# Mutating an antibody Fv against a MarR family regulator

The target is a MarR family transcriptional regulator from Streptomycetaceae.

Target sequence: MPGALRQLVIDHLRAHPDEAFTATKISRVIEKSSGAIANALDKLVKDGVADQMSDRPGTYRMATPNDKA

Starting Fv, with its heavy chain (HC) and light chain (LC) each numbered sequentially: VH: QVQLVQSGAEVKKPGSSVKVSCKASGGTSNVYRLSWVRQAPGQGLEWMGWILAGFGETNYAQKFQGRVIITADESSNTAYMELNSLKSEDTAVYYCAKRPISFIVDDDDDDYKYKFIWGQGTMVTVSS VL: DIVLTQTPLSLPVSLGDQASISCRSSQSVVDYYGDTLFHWYLQKPGQSPKLLIYKVSNRASGVPDRFSGSGSGTDFTLKISRVEAEDLGVYFCSQVDQSGTLTFGAGTKLELK

Structure prediction before any mutation:
């Protein structure tokens, strides 16, 4: 189904909004490849739904409501 | 290091309200979960609720639902706990507590996710 | 909804004794990763609680190896192999659910006979 992985990733981030996750860590729960999850996370960051908190490794969490320039 | 400094002791009459402040200093994150926990004299620890600073979401223990209001002022890094309709059984030391880091890379790495930083406590005495 | 029942509530010891404290949870809490979010804290007089054991059996950094935690499901145990004076105080078990709700046991006072 289109968007099913996206929603699963959103649901995980929303359940833990004060934690940041790698794609690899989320893949332990969602049972999809870490590559697919990383792509979903990158799109969520582009869309303003998630924030990237680090790189190497990339870590991601739910975007805050007022996180705008 | 992060420190949590709470407002001073208060003496209140039954039916009144108290608002305790908890100021975080030395922290670097705008997003954190801060809990309020109380301890009546000679008794155990009782969780009252938390606020997720940065998002403004709150979660209250059922016992305190309708009497507690937890807020945060992000500009001053200060959280507040207001307890209304005070009773003598609300006499306790009130603590704020948070985790020191708001993001975590891996569950296997470190005990810091579970090491809460506690305020010094605020004694609230409710007497008639 | 979670209730943690600690026994005993008071544990008189002599220095050098082995001590054992039990905590029973009304329901098991396991996070999305399969971890049991069950912890032990020590509160010394005039101090806030300090983490001893996290996730059932992991000693926090700086905690001596005379402390050990065990258990599964709903039944958990903290053991001290040789009690020292610095170990006196009140021990609390705790669970954290996925919503961040903290539950504490009533405490066990470890005190000299």
């Amino acid at each position: 189904m289109p968007g099913a992985l996206r929603q699963l990733v959103i649901d995980h981030l929303r359940a833990h909004p004060d934690e940041a996750f790698t794609a690899t860590k989320i893949s332990r729960v969602i049972e999809k490849s870490s590559g697919a999850i990383a792509n979903a996370l990158d799109k969520l960051v582009k869309d303003g739904v998630a924030d990237q908190m680090s790189d190497r490794p990339g870590t991601y969490r739910m975007a805050t409501p007022n996180d705008k320039a | 290091q992060v420190q949590l400094v709470q407002s001073g002791a208060e003496v209140k009459k039954p039916g009144s309200s108290v608002k305790v402040s908890c100021k975080a200093s030395g922290g670097t994150s705008n997003v954190y979960r801060l809990s309020w926990v109380r301890q009546a004299p000679g008794q155990g620890l009782e969780w009252m609720g938390w606020i997720l600073a940065g998002f403004g979401e709150t979660n209250y223990a059922q016992k305190f639902q309708g009497r507690v209001i937890i807020t945060a002022d992000e500009s001053s890094n200060t959280a507040y706990m207001e307890l209304n309709s005070l009773k003598s059984e609300d006499t306790a030391v009130y603590y704020c507590a948070k985790r020191p880091i708001s993001f975590i890379v891996d569950d296997d790495d470190d005990d810091y996710k579970y090491k809460f930083i506690w305020g010094q406590g605020t004694m609230v005495t409710v007497s008639s | 909804d979670i209730v943690l029942t600690q026994t005993p509530l008071s544990l008189p010891v002599s220095l050098g004794d082995q001590a054992s404290i039990s905590c029973r949870s009304s329901q098991s809490v396991v996070d999305y990763y399969g971890d049991t979010l069950f912890h032990w804290y020590l509160q010394k007089p005039g101090q806030s609680p300090k983490l001893l054991i996290y996730k059932v059996s992991n000693r926090a950094s700086g905690v001596p190896d005379r402390f050990s935690g065990s258990g599964s499901g709903t039944d958990f145990t903290l053991k001290i192999s040789r009690v020292e004076a610095e170990d006196l105080g009140v021990y609390f078990c705790s669970q954290v659910d996925q919503s961040g709700t903290l539950t504490f046991g009533a405490g066990t006072k470890l005190e000299l006979k």

All structures and binding outcomes here are computational predictions, a model's plausible guesses rather than measured results.

## LC Y32K

Given LC Y32K, the model expects weaker binding than for the starting design, which remains the incumbent. The tyrosine, in CDR-L1, only grazes target A15, H16 and V29. With lysine there, the model cannot place the antibody with confidence. Such light contacts do not explain the loss, and there is no reliable structure in which to examine the new side chain.

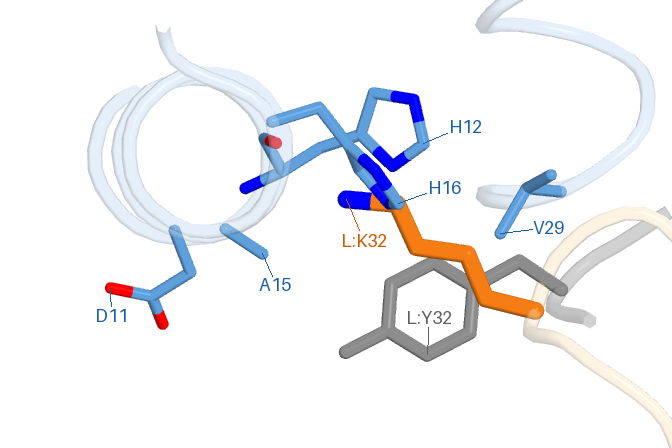
LC Y32K, overlaid on the earlier pose near target H12, A15, H16 and V29, with the old side chain gray, the new one orange and target residues blue. The close-ups each come from a single predicted structure, whose polar contacts are dashed; the text follows the consensus of the predictions, so the two can differ.

## HC R33F/F103Y

The binder is changed by HC R33F/F103Y. Predicted binding improves, and this variant becomes the incumbent.

In CDR-H1, HC R33 lies against target D18 and forms a salt bridge with it. Phenylalanine gives up the charge pair and rests on P17 and D18, while HC L52 loses its own contact with D18. In CDR-H3, HC F103 only skims target A20, whereas the tyrosine settles against M53. Aromatic rings pair well with both proline and methionine, so either mutation could supply the gain.

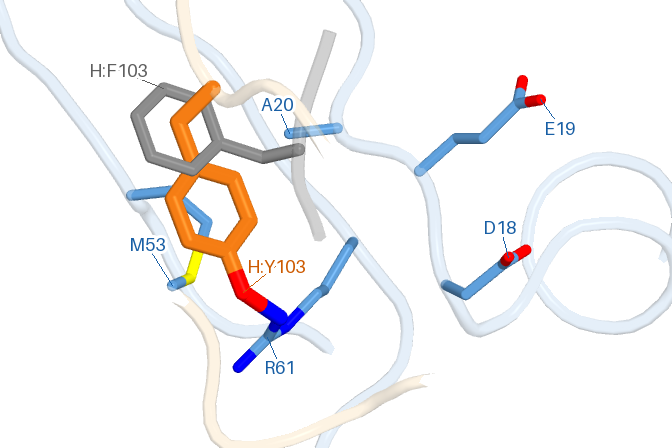
HC F103Y, with target residues including A20, M53 and R61.

## LC Y33L

LC Y33L leaves the predicted hold on the target far looser, and the incumbent stays. This CDR-L1 tyrosine leans on R28 and V29 in a target helix, and the leucine variant has no dependable pose. Leucine is hydrophobic but shorter, and it lacks the flat ring and hydroxyl. In this background, the tyrosine's reach may help to seat the light chain.

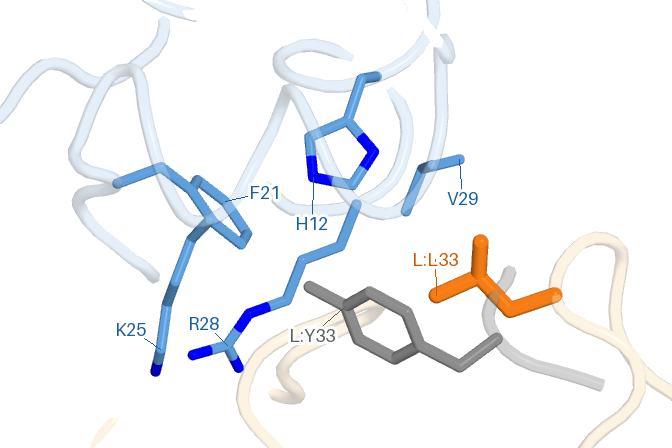
LC Y33L, overlaid on the earlier pose near target K25, R28 and V29.

## HC F33R/K113R and LC Y33L

Together, HC F33R/K113R and LC Y33L favor binding in the model, and all three pass into the new incumbent.

Returning HC 33 to arginine trades the ring's contacts with target P17 and D18 for the salt bridge to D18. In CDR-H3, HC K113 scarcely reaches target E19, but arginine, with its broader charged end, lies against it. LC L33 keeps only a slight touch on target V29, where tyrosine covered R28 and V29. Elsewhere, HC L52 regains D18 and HC I101 meets E19 and R61, while HC S29 and N30 lose their hydrogen bonds to R61.

The leucine that fared so poorly alone is thus acceptable in this company. Arginines facing the acidic D18 and E19 may compensate for it, although no mutation is isolated here.

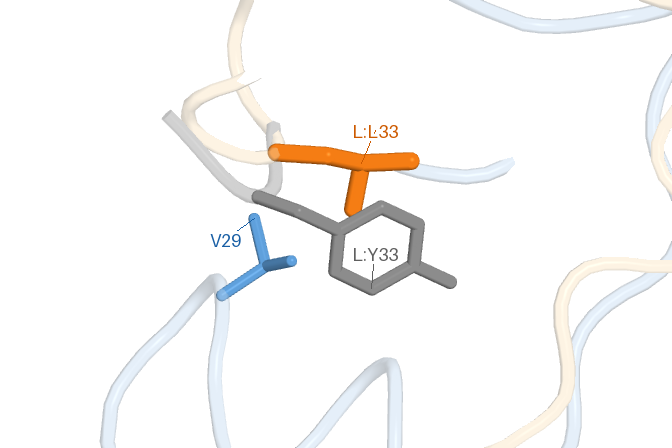
LC Y33L beside target V29, with the earlier binder overlaid on the new pose.

## HC L52I

Given HC L52I, the model expects improved binding, so the isoleucine is carried forward. In CDR-H2, leucine touches target P17 and D18, and isoleucine touches only P17.

The contacts of CDR-H1 change as well. HC S29 recovers its hydrogen bond to target R61. HC V31 exchanges packing on D18 and R61 for a backbone hydrogen bond to R61 and contact with M62. HC R33 loses its salt bridge with D18, so that pair appears dispensable. Branching closer to the backbone may suit the proline and let the neighboring loop sit better.

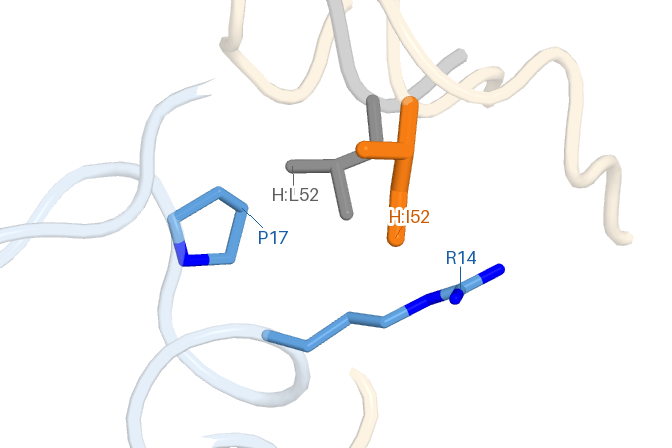
HC L52I near target R14 and P17, with the earlier binder overlaid on the new pose.

## HC F55M

The binder is changed by HC F55M, and predicted binding is impaired. The incumbent keeps its phenylalanine, which spans target R14, M62 and T64 from CDR-H2. Methionine retains only M62, and LC Y32 also loses its packing on target E19. A broad, rigid ring probably covers this patch better than a narrow, flexible chain can.

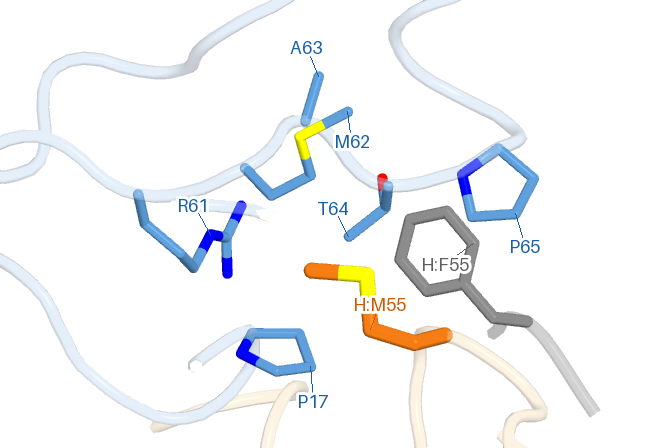
HC F55M near target M62, T64 and P65, with the earlier binder overlaid on the new pose.

## HC V105T

HC V105T tightens the predicted hold on the target and gives a new incumbent. Both residues rest on target T22 from CDR-H3, so the contacts do not explain the gain. Threonine keeps valine's shape while replacing a methyl with a hydroxyl, which may be more comfortable beside a polar residue.

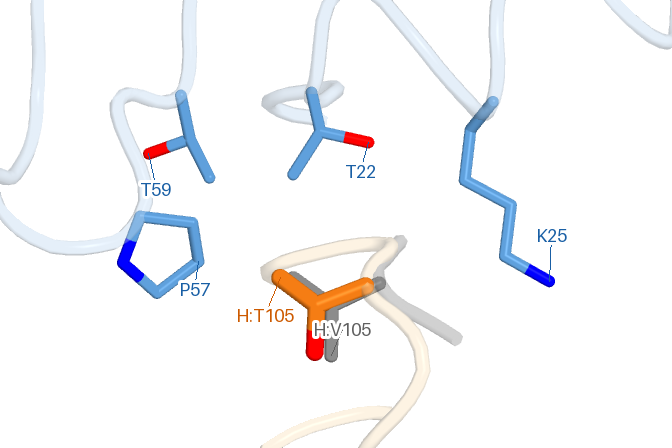
HC V105T, with target T22, K25, P57 and T59.

## HC S102L/R113K

Within CDR-H3, HC S102L/R113K strongly disfavors binding in the model, and neither mutation is kept. HC 102 makes backbone-to-backbone hydrogen bonds with target D18 and A20 as either serine or leucine. At HC 113, lysine fails to maintain arginine's contact with target E19, or any other steady contact.

Positive charge alone therefore seems insufficient to engage E19 from this position. Leucine may also be awkward where the two backbones run so close, but the costs cannot be separated.

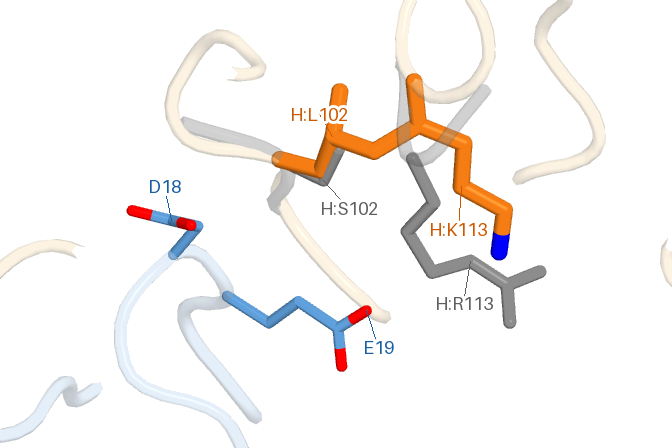
HC S102L/R113K, with target D18 and E19.

## HC S29N/I52S

Given HC S29N/I52S, the model expects diminished binding, and the incumbent stands. Asparagine in CDR-H1 loses the serine's hydrogen bond to target R61 and finds no lasting replacement. Serine at HC 52 only brushes target P17, where isoleucine offered a substantial nonpolar surface.

HC V31 also lets go of target M62 and A63, and HC F55 of R14, while HC Y32 picks up T64. Either mutation could be loosening this side of the interface.

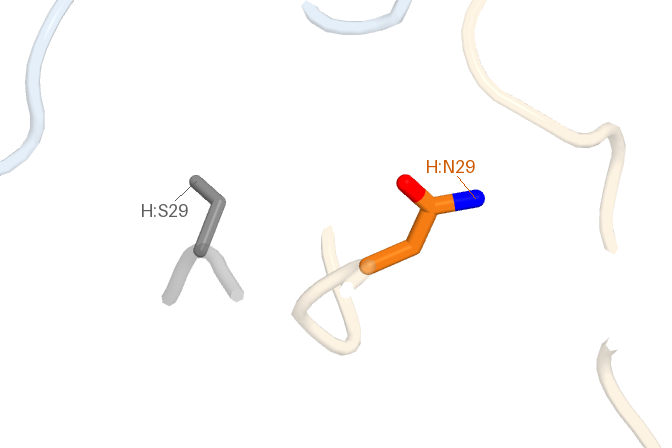
HC S29N, with the earlier binder overlaid on the new pose and no target residue near enough to draw.

## HC T105Y and LC Y32T

The binder is changed by HC T105Y and LC Y32T. A large drop in predicted binding follows, and both are discarded.

In the incumbent, LC Y32 is well engaged, lying against target H12, H16, F21 and V29 and hydrogen bonding to E19. Threonine manages only a faint contact with V29. At HC 105, the bulky tyrosine leaves target T22 for P57 and T59, and HC D106 loses a salt bridge with R28. HC R99 and R113 both gain salt bridges to E19, but these do not rescue the variant. The lost light-chain packing and the extra bulk in CDR-H3 are both plausible causes.

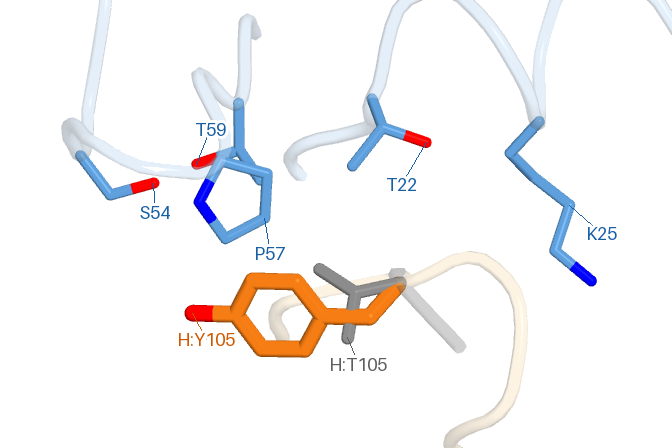
HC T105Y, with target residues including T22, P57 and T59.

## HC T28L/R113S and LC Y32W

HC T28L/R113S with LC Y32W leaves the modelled hold far looser, so the incumbent is unchanged. No trustworthy pose emerges, and only the old contacts can be read.

HC T28, in CDR-H1, has no stable contact to lose. Serine at HC 113 removes the long, charged side chain that reached target E19. Tryptophan at LC 32 is still aromatic, but it is larger and lacks the tyrosine hydroxyl. These last two mutations are the likelier causes, since both alter residues that touch E19.

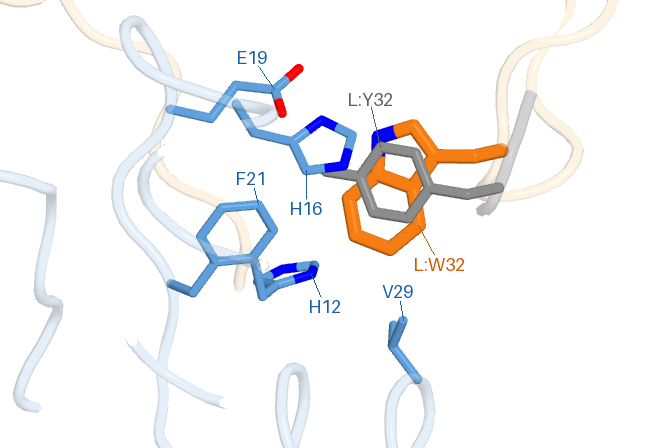
LC Y32W, with target H12, H16, E19, F21 and V29.

## HC D110N and LC Y32K

HC D110N and LC Y32K together favor predicted binding, and the variant takes over as incumbent.

HC 110, in CDR-H3, makes no steady target contact as either residue. LC K32 keeps only target V29 from the tyrosine's broad footprint. Elsewhere, HC R99 gains a salt bridge to target E19, HC Y103 reaches S54, and HC F55 shifts from T64 to P65. HC V31 loses M62 and A63.

Both mutations shift the binder's charge in the positive direction, which may ease its approach to target D18 and E19. Yet LC Y32K alone weakened predicted binding in the starting design, so its effect may depend on the background, or HC D110N may outweigh it.

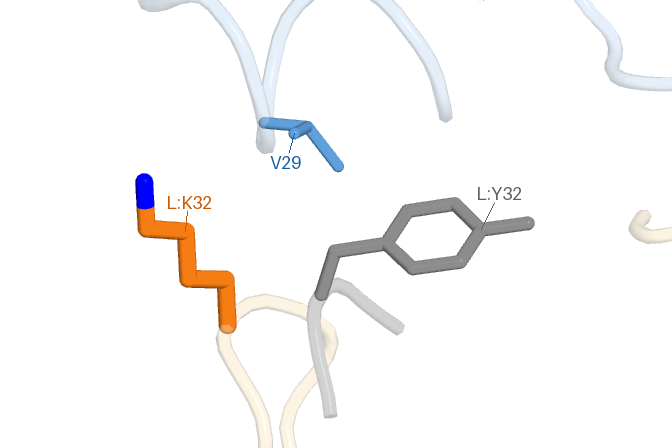
LC Y32K beside target V29, with the earlier binder overlaid on the new pose.

## LC Q98L

Given LC Q98L, the model expects essentially unaltered binding, and the incumbent is retained. In CDR-L3, LC Q98 makes a backbone hydrogen bond to target H16, while leucine only grazes H16 and V29.

LC K32 gains a hydrogen bond to the V29 backbone and a salt bridge with target E31, and HC S29 hydrogen bonds to target D67. Against this, HC F55 loses P65 and HC I101 loses M53. The gains and losses appear to cancel.

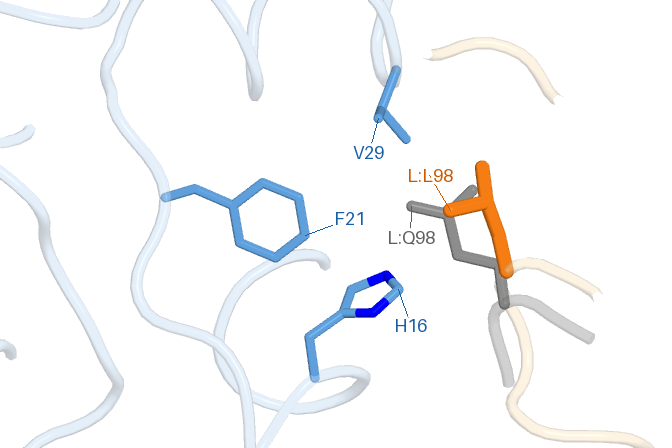
LC Q98L, with target H16, F21 and V29.

## HC R99Q/I101W

The binder is changed by HC R99Q/I101W. Predicted binding falls sharply, the pose becomes uncertain, and the incumbent stays.

Both positions lie in CDR-H3. Neutral glutamine cannot reproduce the salt bridge from HC R99 to target E19. HC I101 fits against M53 and R61 on the target's strands, where tryptophan may be too large. Either change could unseat the loop.

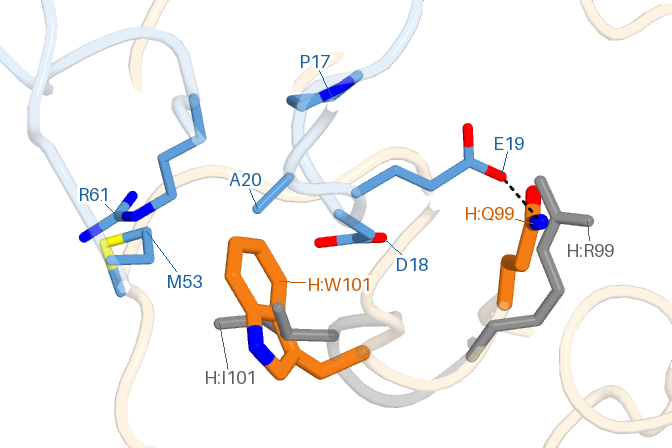
HC R99Q/I101W, with target residues including E19, M53 and R61.

## HC T105L and LC L33I

HC T105L with LC L33I leaves the predicted hold much looser, and neither is adopted. LC 33 contacts target K25 and V29 as either isomer. At HC 105, threonine touches target T22 and P57, but leucine keeps only P57.

HC I104 also loses its backbone hydrogen bond with T22, HC Y103 loses S54, and HC V31 loses T64. This suggests that the larger residue at HC 105 displaces CDR-H3, though a contribution from LC I33 cannot be excluded.

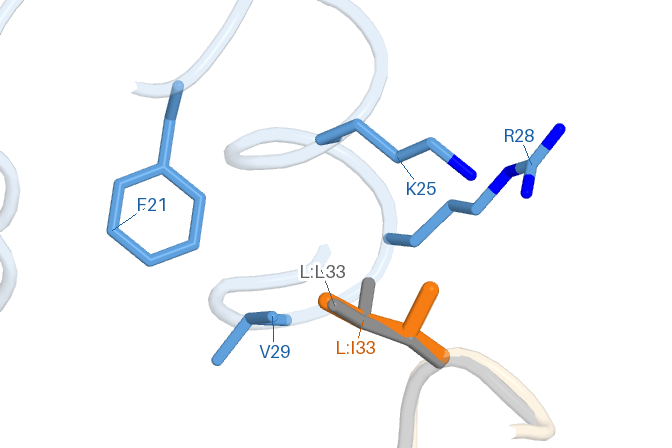
LC L33I, with target F21, K25, R28 and V29.

## The final design

The best design is the incumbent established by HC D110N and LC Y32K. It differs from the start by HC L52I/F103Y/V105T/D110N/K113R and LC Y32K/Y33L. Its predicted binding is far better, and its interface is modelled with confidence.

Final sequence: VH: QVQLVQSGAEVKKPGSSVKVSCKASGGTSNVYRLSWVRQAPGQGLEWMGWIIAGFGETNYAQKFQGRVIITADESSNTAYMELNSLKSEDTAVYYCAKRPISYITDDDDNDYRYKFIWGQGTMVTVSS VL: DIVLTQTPLSLPVSLGDQASISCRSSQSVVDKLGDTLFHWYLQKPGQSPKLLIYKVSNRASGVPDRFSGSGSGTDFTLKISRVEAEDLGVYFCSQVDQSGTLTFGAGTKLELK

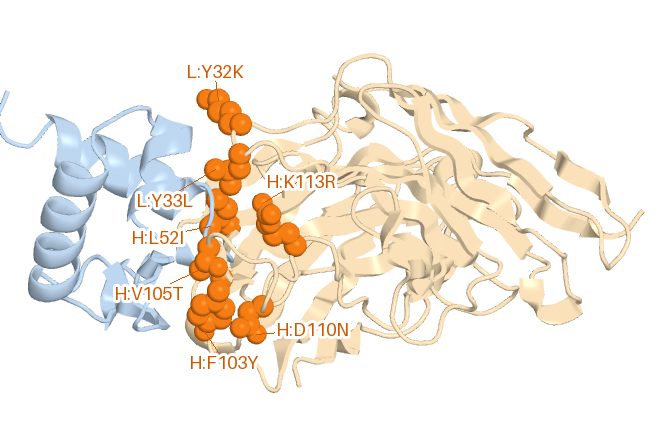
The whole final complex, with the target pale blue, the binder pale orange and side chains that differ from the start as orange spheres.

## What this target wants from a binder

The predictions favor a CDR-H3 that pairs backbone to backbone with target D18, A20 and T22 through HC S102 and I104. Around that pairing, they favor a compact hydrophobic residue at HC 101 against M53 and R61, an aromatic at HC 103 against A20, M53 and S54, and a small residue at HC 105. There, threonine outperforms valine in a direct comparison. In the model, target E19 is best served by arginines at HC 99 and 113.

On the neighboring surface, the model prefers isoleucine at HC 52 on target P17 and phenylalanine at HC 55 across R14, M62 and P65, each supported by a single-mutation comparison. HC S29 and the backbone of HC V31 hydrogen bond to target R61. HC R33 engages A15, P17 and D18 without needing a salt bridge.

LC K32 and L33 cover target V29, with the leucine also on K25. Each is predicted to be unfavorable when introduced alone into an earlier design, so they should be judged in context. LC 98 tolerates glutamine or leucine.

The predictions argue against shrinking HC 52 or removing the ring at HC 55. They also discourage enlarging HC 101, 102 or 105 and replacing the arginines facing E19, although most of these warnings come from combined mutations. Extra salt bridges alone do not guarantee better predicted binding.